A binder for this site has to satisfy several kinds of chemistry at once. The edge of a β-strand offers backbone hydrogen bonds, the helix beside it mixes leucines with charged residues, and a long loop presents small nonpolar patches among polar groups. The target is the Actinoplanes protein annotated as TLP18.3, Psb32 and MOLO-1 founding protein of phosphatase, possibly a single domain of it.

Target sequence: MTVGDVTPLEQPVDSPFSTRQLLRLDEALRVADRVTGLNFSIYLGPLEDPSRESAEKLHAQTRDPRRAVLIAVSPEQRKLEIITGSDARKRISDRDAKLAGLSMAASFGGGDLAGGLMIGIDQLASHAGRA

The binder is a nanobody, numbered sequentially along its chain.

Starting sequence: QVQLVESGGGLVQPGGSLRLSCAASGFISGDELMSWVRQAPGEGFEWVSSIYRSIIFSDGDSAKGRFTTSRDDAKNTLYLQMSNLQPEDTGVYYCATFVLTEDGSTGLSWGQGTQVTVSS

The two are predicted to dock like this:
């Protein structure tokens, strides 16, 4: 039962995160946005093959794609894509994004999805620097 | 509280596409987690996707990447883009909201639903 018998408030959706983890992730994204002047966002779910193109479509739907940094993760498929818009990639190189991705993947492999995402956000924001 | 109105459903052939909309009005705090949920005839509810601010969640098993969720913050409208629809996607699609707080989530609201029928 996923809806209608409204008792389990901890996970009002099928997600790997508790309510507290969602709030912490949102805070990390908002801090990164404020420091860098970019738009950080997360997608968690399936990615079509090729996963890079799938993530680019998701990125294009963000509010301000030129300044957007999308972290797209599919744990079940073991896929992670980091997509930067044209303005964002001037501050976060493809190499920097790959290094952050490797760090996140290590945490994901250890079972810490939320922790890995928070580390990745911090690393990407550090590479981008202050606005 | 929040009022939700779904639209965009209809009859499509297998392989077709639909874009569902959920317009939210009334008191909107910005802390709402918004979800798409569906119910096939004679079955229980199945979660499809959710969005909370800049975080999007999609079900990996049922849609297998065929559905994309997005939100227009200026219009407080949630979208579900459905592609390559199959008969098993037939059902009523509902938009639902929860407000997230440090103590948990509360304030479940949902709309009337919009019918999606995929007929071979």
């Amino acid at each position: 039962m996923t809806v209608g018998d409204v008792t389990p408030l901890e996970q009002p959706v099928d997600s790997p995160f508790s309510t507290r983890q969602l709030l912490r992730l949102d805070e990390a994204l908002r801090v990164a946005d404020r420091v860098t002047g970019l738009n950080f966002s997360i997608y968690l779910g399936p990615l079509e093959d090729p996963s890079r193109e799938s993530a680019e479509k998701l990125h294009a739907q963000t509010r301000d794609p030129r300044r957007a940094v999308l972290i797209a993760v599919s744990p079940e498929q073991r896929k992670l894509e980091i997509i930067t818009g044209s303005d964002a990639r001037k501050r976060i190189s493809d190499r920097d994004a790959k290094l952050a991705g490797l760090s996140m993947a290590a945490s994901f492999g250890g079972g810490d999805l939320a922790g890995g995402l928070m580390i990745g956000i911090d690393q990407l924001a550090s590479h981008a620097g202050r606005a | 509280q929040v009022q939700l109105v779904e639209s965009g459903g209809g009859l499509v052939q297998p392989g077709g596409s639909l874009r569902l909309s959920c317009a939210a009005s009334g008191f909107i705090s910005g802390d709402e987690l918004m979800s798409w949920v569906r119910q096939a005839p004679g079955e229980g509810f199945e979660w499809v996707s959710s969005i909370y601010r800049s975080i999007i969640f999609s079900d990996g098993d049922s849609a297998k990447g065929r559905f994309t969720t997005s939100r227009d913050d200026a219009k407080n409208t949630l979208y579900l883009q459905m592609s390559n629809l199959q008969p098993e996607d037939t059902g009523v699609y509902y938009c639902a909201t929860f407000v997230l707080t440090e103590d948990g989530s509360t304030g479940l609201s949902w709309g009337q639903g919009t019918q999606v029928t995929v007929s071979s």

Nothing here is measured in a laboratory: the structures are predictions, and each effect is judged from the modelled interface.

At the outset, binder CDR2 residues S54, I56 and S58 pair through their backbones with target I42 and L44. Binder I55 lies against target L22, L25, L29 and I42, and binder R53 forms a salt bridge with target D26. Every swap below is in the binder, and each round builds on the running best.

Round 1 makes the CDR2 swaps S50I and S54I, and the design ranks lower. The serines lay against target V13 and S41, whereas the variant has no reliable placement. Branched hydrocarbon may crowd either spot, but the two effects cannot be separated.

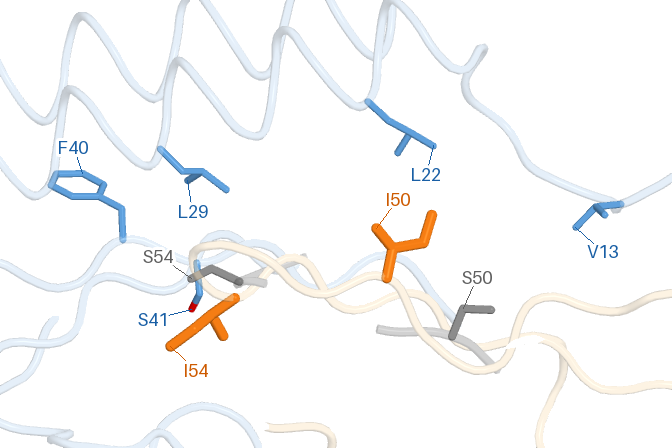
Binder S50I and S54I near target V13, F40 and S41, with old side chains gray, new ones orange and target residues blue. Here and below, any dashes link polar atoms that lie close in one sampled model; the text follows the consensus of the predictions, so the two can differ.

Round 2 pairs G30R in CDR1 with F98Y in CDR3. The result outperforms the start in silico and becomes the running best. Position 30 makes no lasting contact before or after, and tyrosine rests on target P12 as phenylalanine did. Binder S54 gains a hydrogen bond to the backbone of target F40, but the swapped residues' own contacts leave the improvement unexplained.

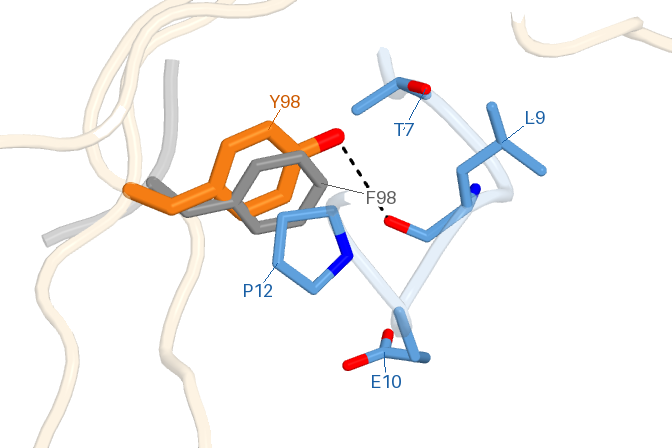
Binder F98Y beside target T7, L9, E10 and P12.

In round 3, S35W and E102Q together are predicted to be severely damaging. Binder S35 had hydrogen-bonded to the backbone of target P12, and E102 had formed a salt bridge with target R20. The model now finds no convincing arrangement. Tryptophan may not fit the serine's space, and glutamine lacks the charge for the bridge.

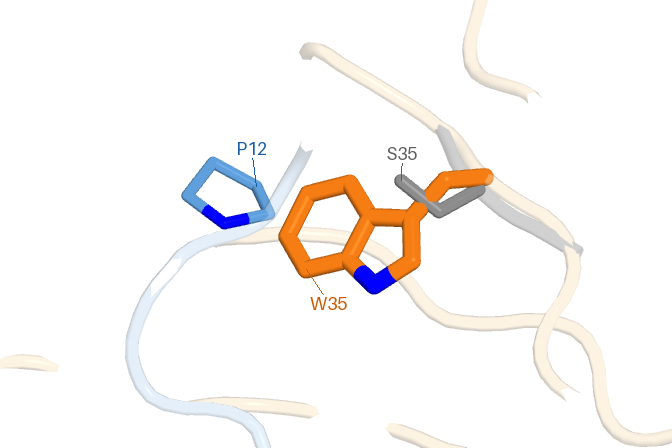
Binder S35W near target P12, overlaid on the earlier design's pose.

Round 4 tries I56T with Y98F and ranks far worse, again without a dependable pose. Isoleucine had covered target Y43, and tyrosine had lain on target P12. One swap adds a hydroxyl at a nonpolar contact and the other removes one beside the loop; either could be responsible.

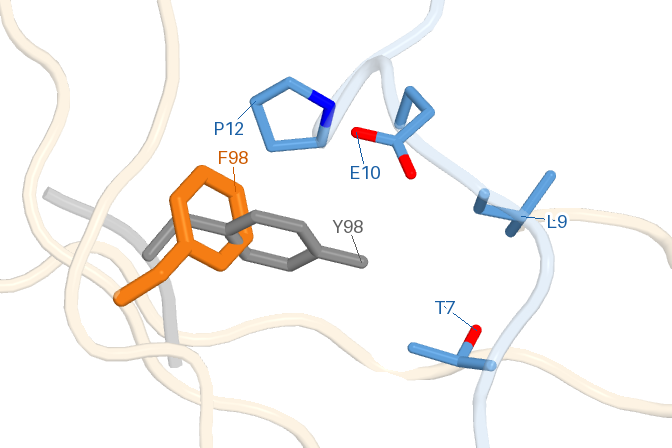
Binder Y98F, superimposed on the earlier pose, with target T7, L9, E10 and P12.

L33F and I56K, in round 5, underperform badly in silico. Binder L33 only grazed target P12 and V13, while I56 joined the strand pairing. With no trustworthy complex to inspect, one can only infer that lysine is a poor substitute against target Y43, or that the new ring is too bulky.

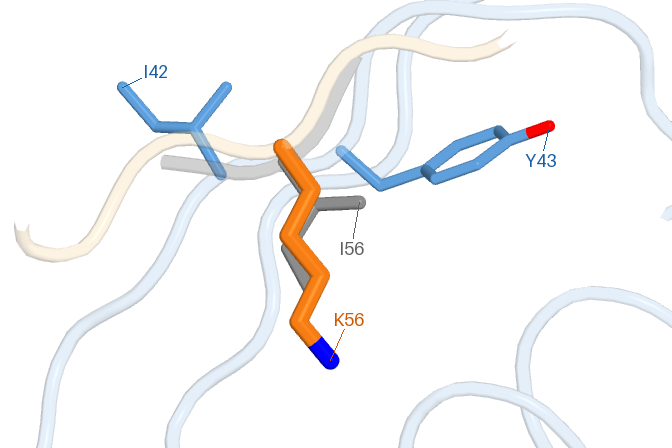
Binder I56K next to target I42 and Y43.

Round 6 introduces S54K and S58T, which rank far higher and are carried forward. Lysine keeps the serine's contacts with target F40, S41 and I42, and adds a salt bridge to target D33 and a hydrogen bond to N39. Its long chain seems suited to carrying a charge from the strand to these partners. Threonine retains the backbone bond to target L44 and packs against P46 instead of Y43. Both swaps may contribute.

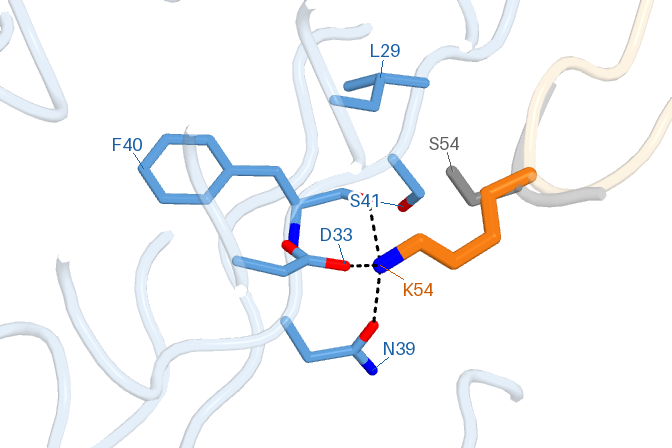
Binder S54K among target L29, D33, N39, F40 and S41.

Round 7 applies two reversions, K54S and Y98F, and the design ranks much lower. No credible pose remains. Serine cannot replace the lysine's bridge to target D33, and the tyrosine had been touching target Q11, P12 and V13. Since T58 is still present, it cannot sustain the interface by itself.

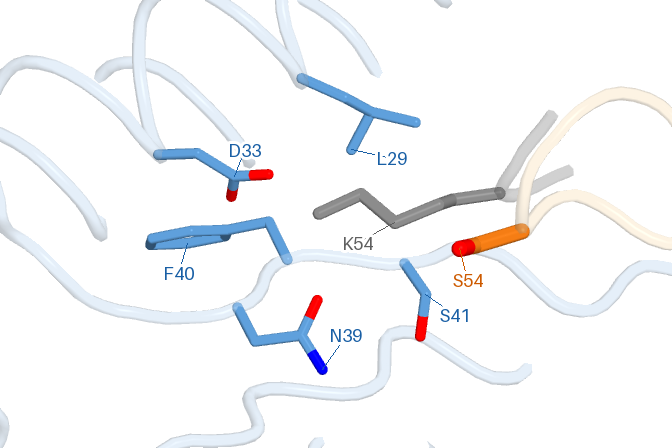
Binder K54S, laid onto the earlier pose, near target D33, N39, F40 and S41.

For round 8 the swaps are I56A and F57L, a pair predicted to be highly damaging. Alanine preserves the backbone bonds but loses target Y43. Phenylalanine had reached target V13, S15, L22 and L44, whereas leucine meets only F17, and the binder shifts position. Strand pairing apparently needs side-chain packing to support it.

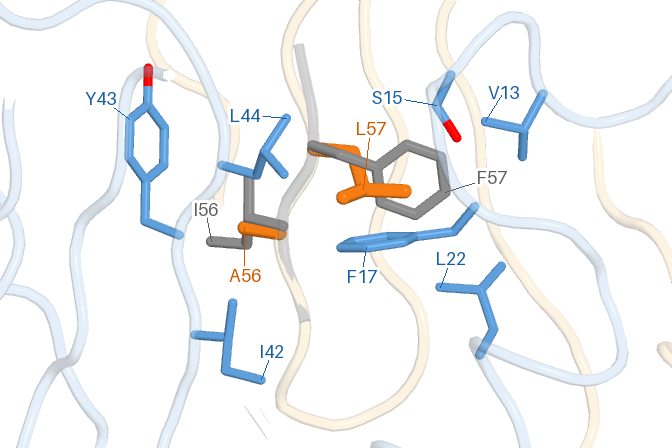
Binder I56A and F57L with target V13, S15, F17, L22, Y43 and L44.

Round 9 combines L33Y, S35R, I55V and Y98S, and ranks worse. Y33 settles against target L22, and R35 brushes Q11 where serine brushed V13. Valine at 55 keeps target I42 but gives up all three helix leucines, and serine at 98 leaves the loop. The lost packing is a plausible cause, though no swap is isolated.

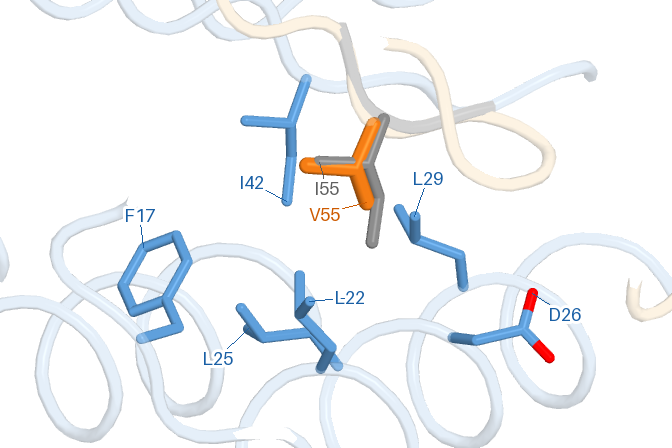
Binder I55V facing target L22, L25, L29 and I42.

With I56T, L100F, S105P and L108F, round 10 ranks far lower. Positions 56 and 100 keep their partners, position 105 remains a marginal contact, and 108 moves from target L9 to P8. Binder Y52 and I55 lose some contact with the helix. These modest changes do not readily account for so large a fall.

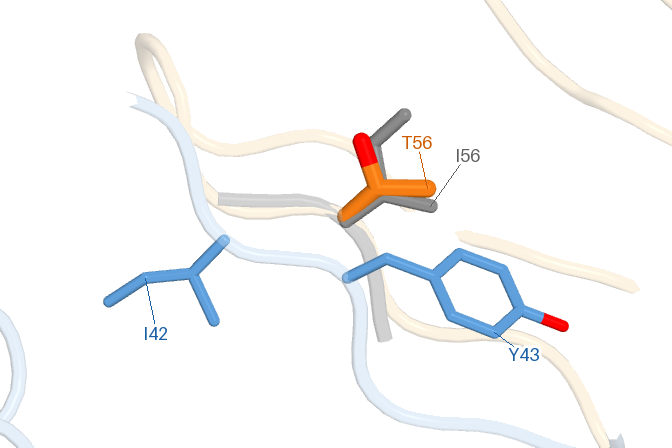
Binder I56T alongside target I42 and Y43.

Round 11 tests Y52L and E102Y, which are predicted to be tolerated, ranking about level with the running best. Leucine holds target L22 but relinquishes L23 and D26, while the new tyrosine packs on target R20 and L23, which glutamate only skimmed. Losses and gains along the helix may cancel. Neither swap is kept.

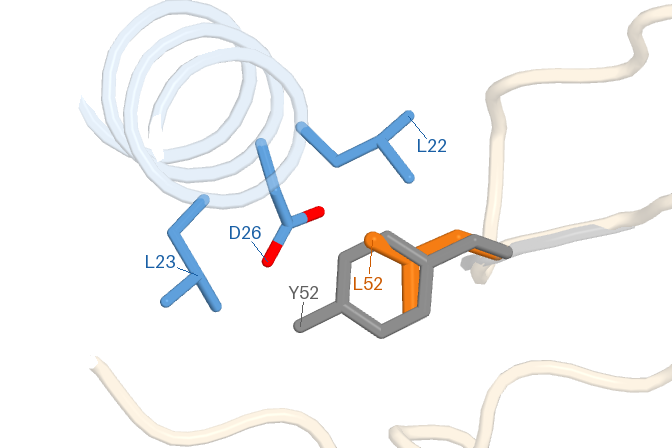
Binder Y52L against target L22, L23 and D26.

In round 12, F57E and D59I underperform in silico. Glutamate hydrogen-bonds to target S15 and touches F17 and L44, but lacks the ring's contacts with V13 and L22. Position 59 hardly meets target P46 in either form. One new hydrogen bond may not repay the cost of placing a charge among nonpolar residues.

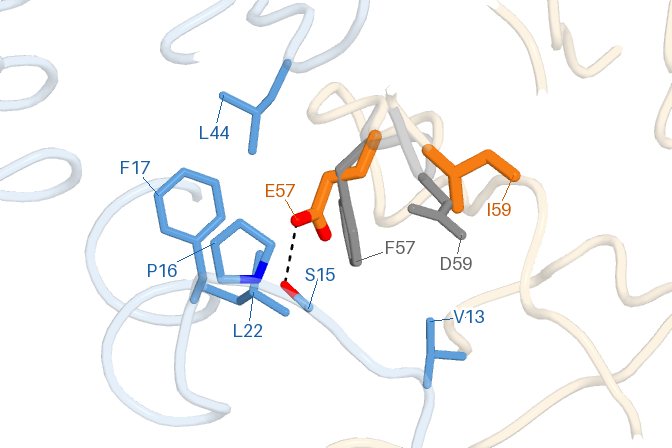
Binder F57E and D59I, shown with target V13, S15, F17, L22 and L44.

Round 13 brings F57I and G107L, predicted to be advantageous, and both enter the running best. Isoleucine contacts target S15 and F17, fewer partners than phenylalanine had, so position 57 evidently need not be aromatic. Leucine at 107 reaches target L9, where glycine had no stable contact. The benefit could come from that added hydrophobic packing, from a better fit at 57, or from both.

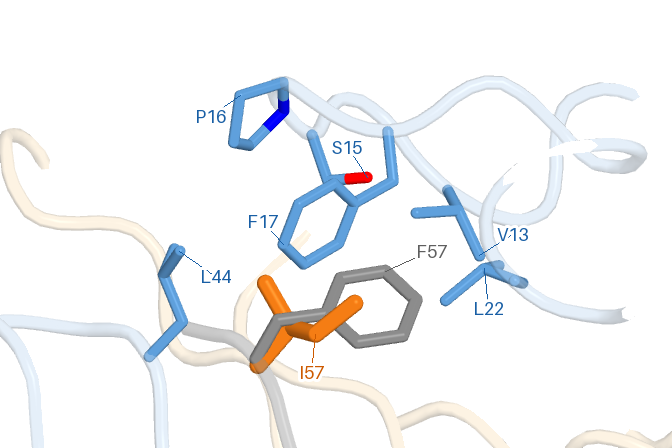
Binder F57I near target V13, S15, F17, L22 and L44.

I56V and T58V make up round 14, which ranks lower. Both valines retain their predecessors' backbone bonds and packing on target Y43, and position 58 still touches P46. Threonine's hydroxyl may matter, but the contacts offer no explanation.

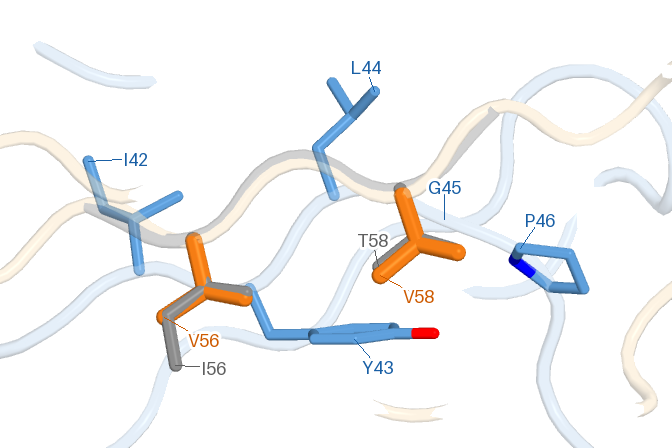
Binder I56V and T58V along target I42, Y43, L44 and P46.

Round 15 makes D31N, I56V, L100I and S105A; the design ranks better and is adopted. Isoleucine at 100 extends the leucine's contact with target L22 to T19 and L23. Previously out of contact, position 31 now grazes target L23. Alanine at 105 stays on target P12, and V56 keeps its strand contacts. Broader helix packing may help, although credit cannot be assigned. Valine is acceptable at 56 in this setting, which casts suspicion on T58V in round 14.

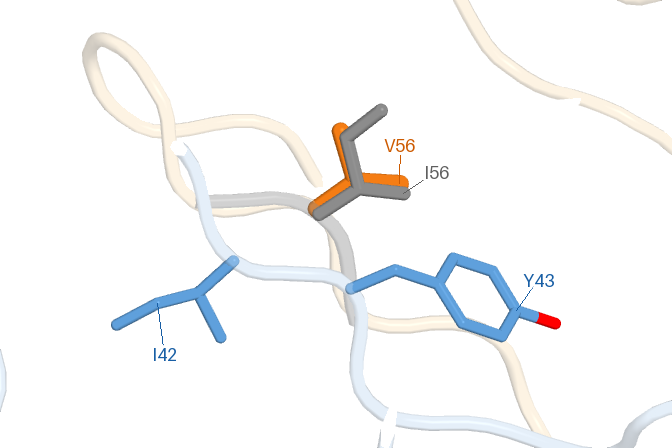
Binder I56V with target I42 and Y43.

The best design overall carries G30R, D31N, S54K, I56V, F57I, S58T, F98Y, L100I, S105A and G107L. It ranks far higher than the start, and its interface is predicted with confidence.

Final sequence: QVQLVESGGGLVQPGGSLRLSCAASGFISRNELMSWVRQAPGEGFEWVSSIYRKIVITDGDSAKGRFTTSRDDAKNTLYLQMSNLQPEDTGVYYCATYVITEDGATLLSWGQGTQVTVSS

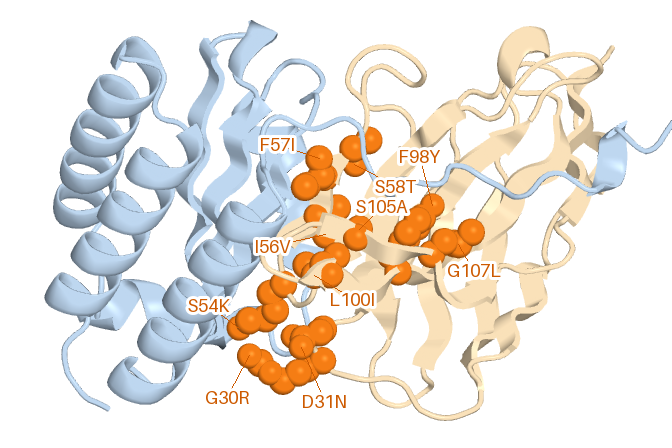
The whole final complex, with the target pale blue, the binder pale orange and side chains that differ from the start as orange spheres.

For this target, the predictions favor a CDR2 that pairs with the strand at target I42 and L44 and fills the space around it. That means lysine at binder 54 for target D33 and N39, isoleucine at 55 for the helix leucines, isoleucine or valine at 56 over target Y43, a nonpolar residue such as isoleucine at 57 by target F17, and threonine at 58.

Beyond the strand, they favor tyrosine at binder 98, which in the final model packs on target P12 and hydrogen-bonds to the backbone of L9, and isoleucine at 100 against target L22 and L23. Binder R30 and R53 bridge to target D26, despite lying near the like-charged target R30, and binder E102 pairs with target R20.

The predictions disfavor replacing the small serines at binder 35 and 50 with bulky residues, putting alanine, threonine or lysine at 56, placing a charge at 57, and giving up K54 or Y98. Because swaps always come in groups, each of these preferences remains an inference.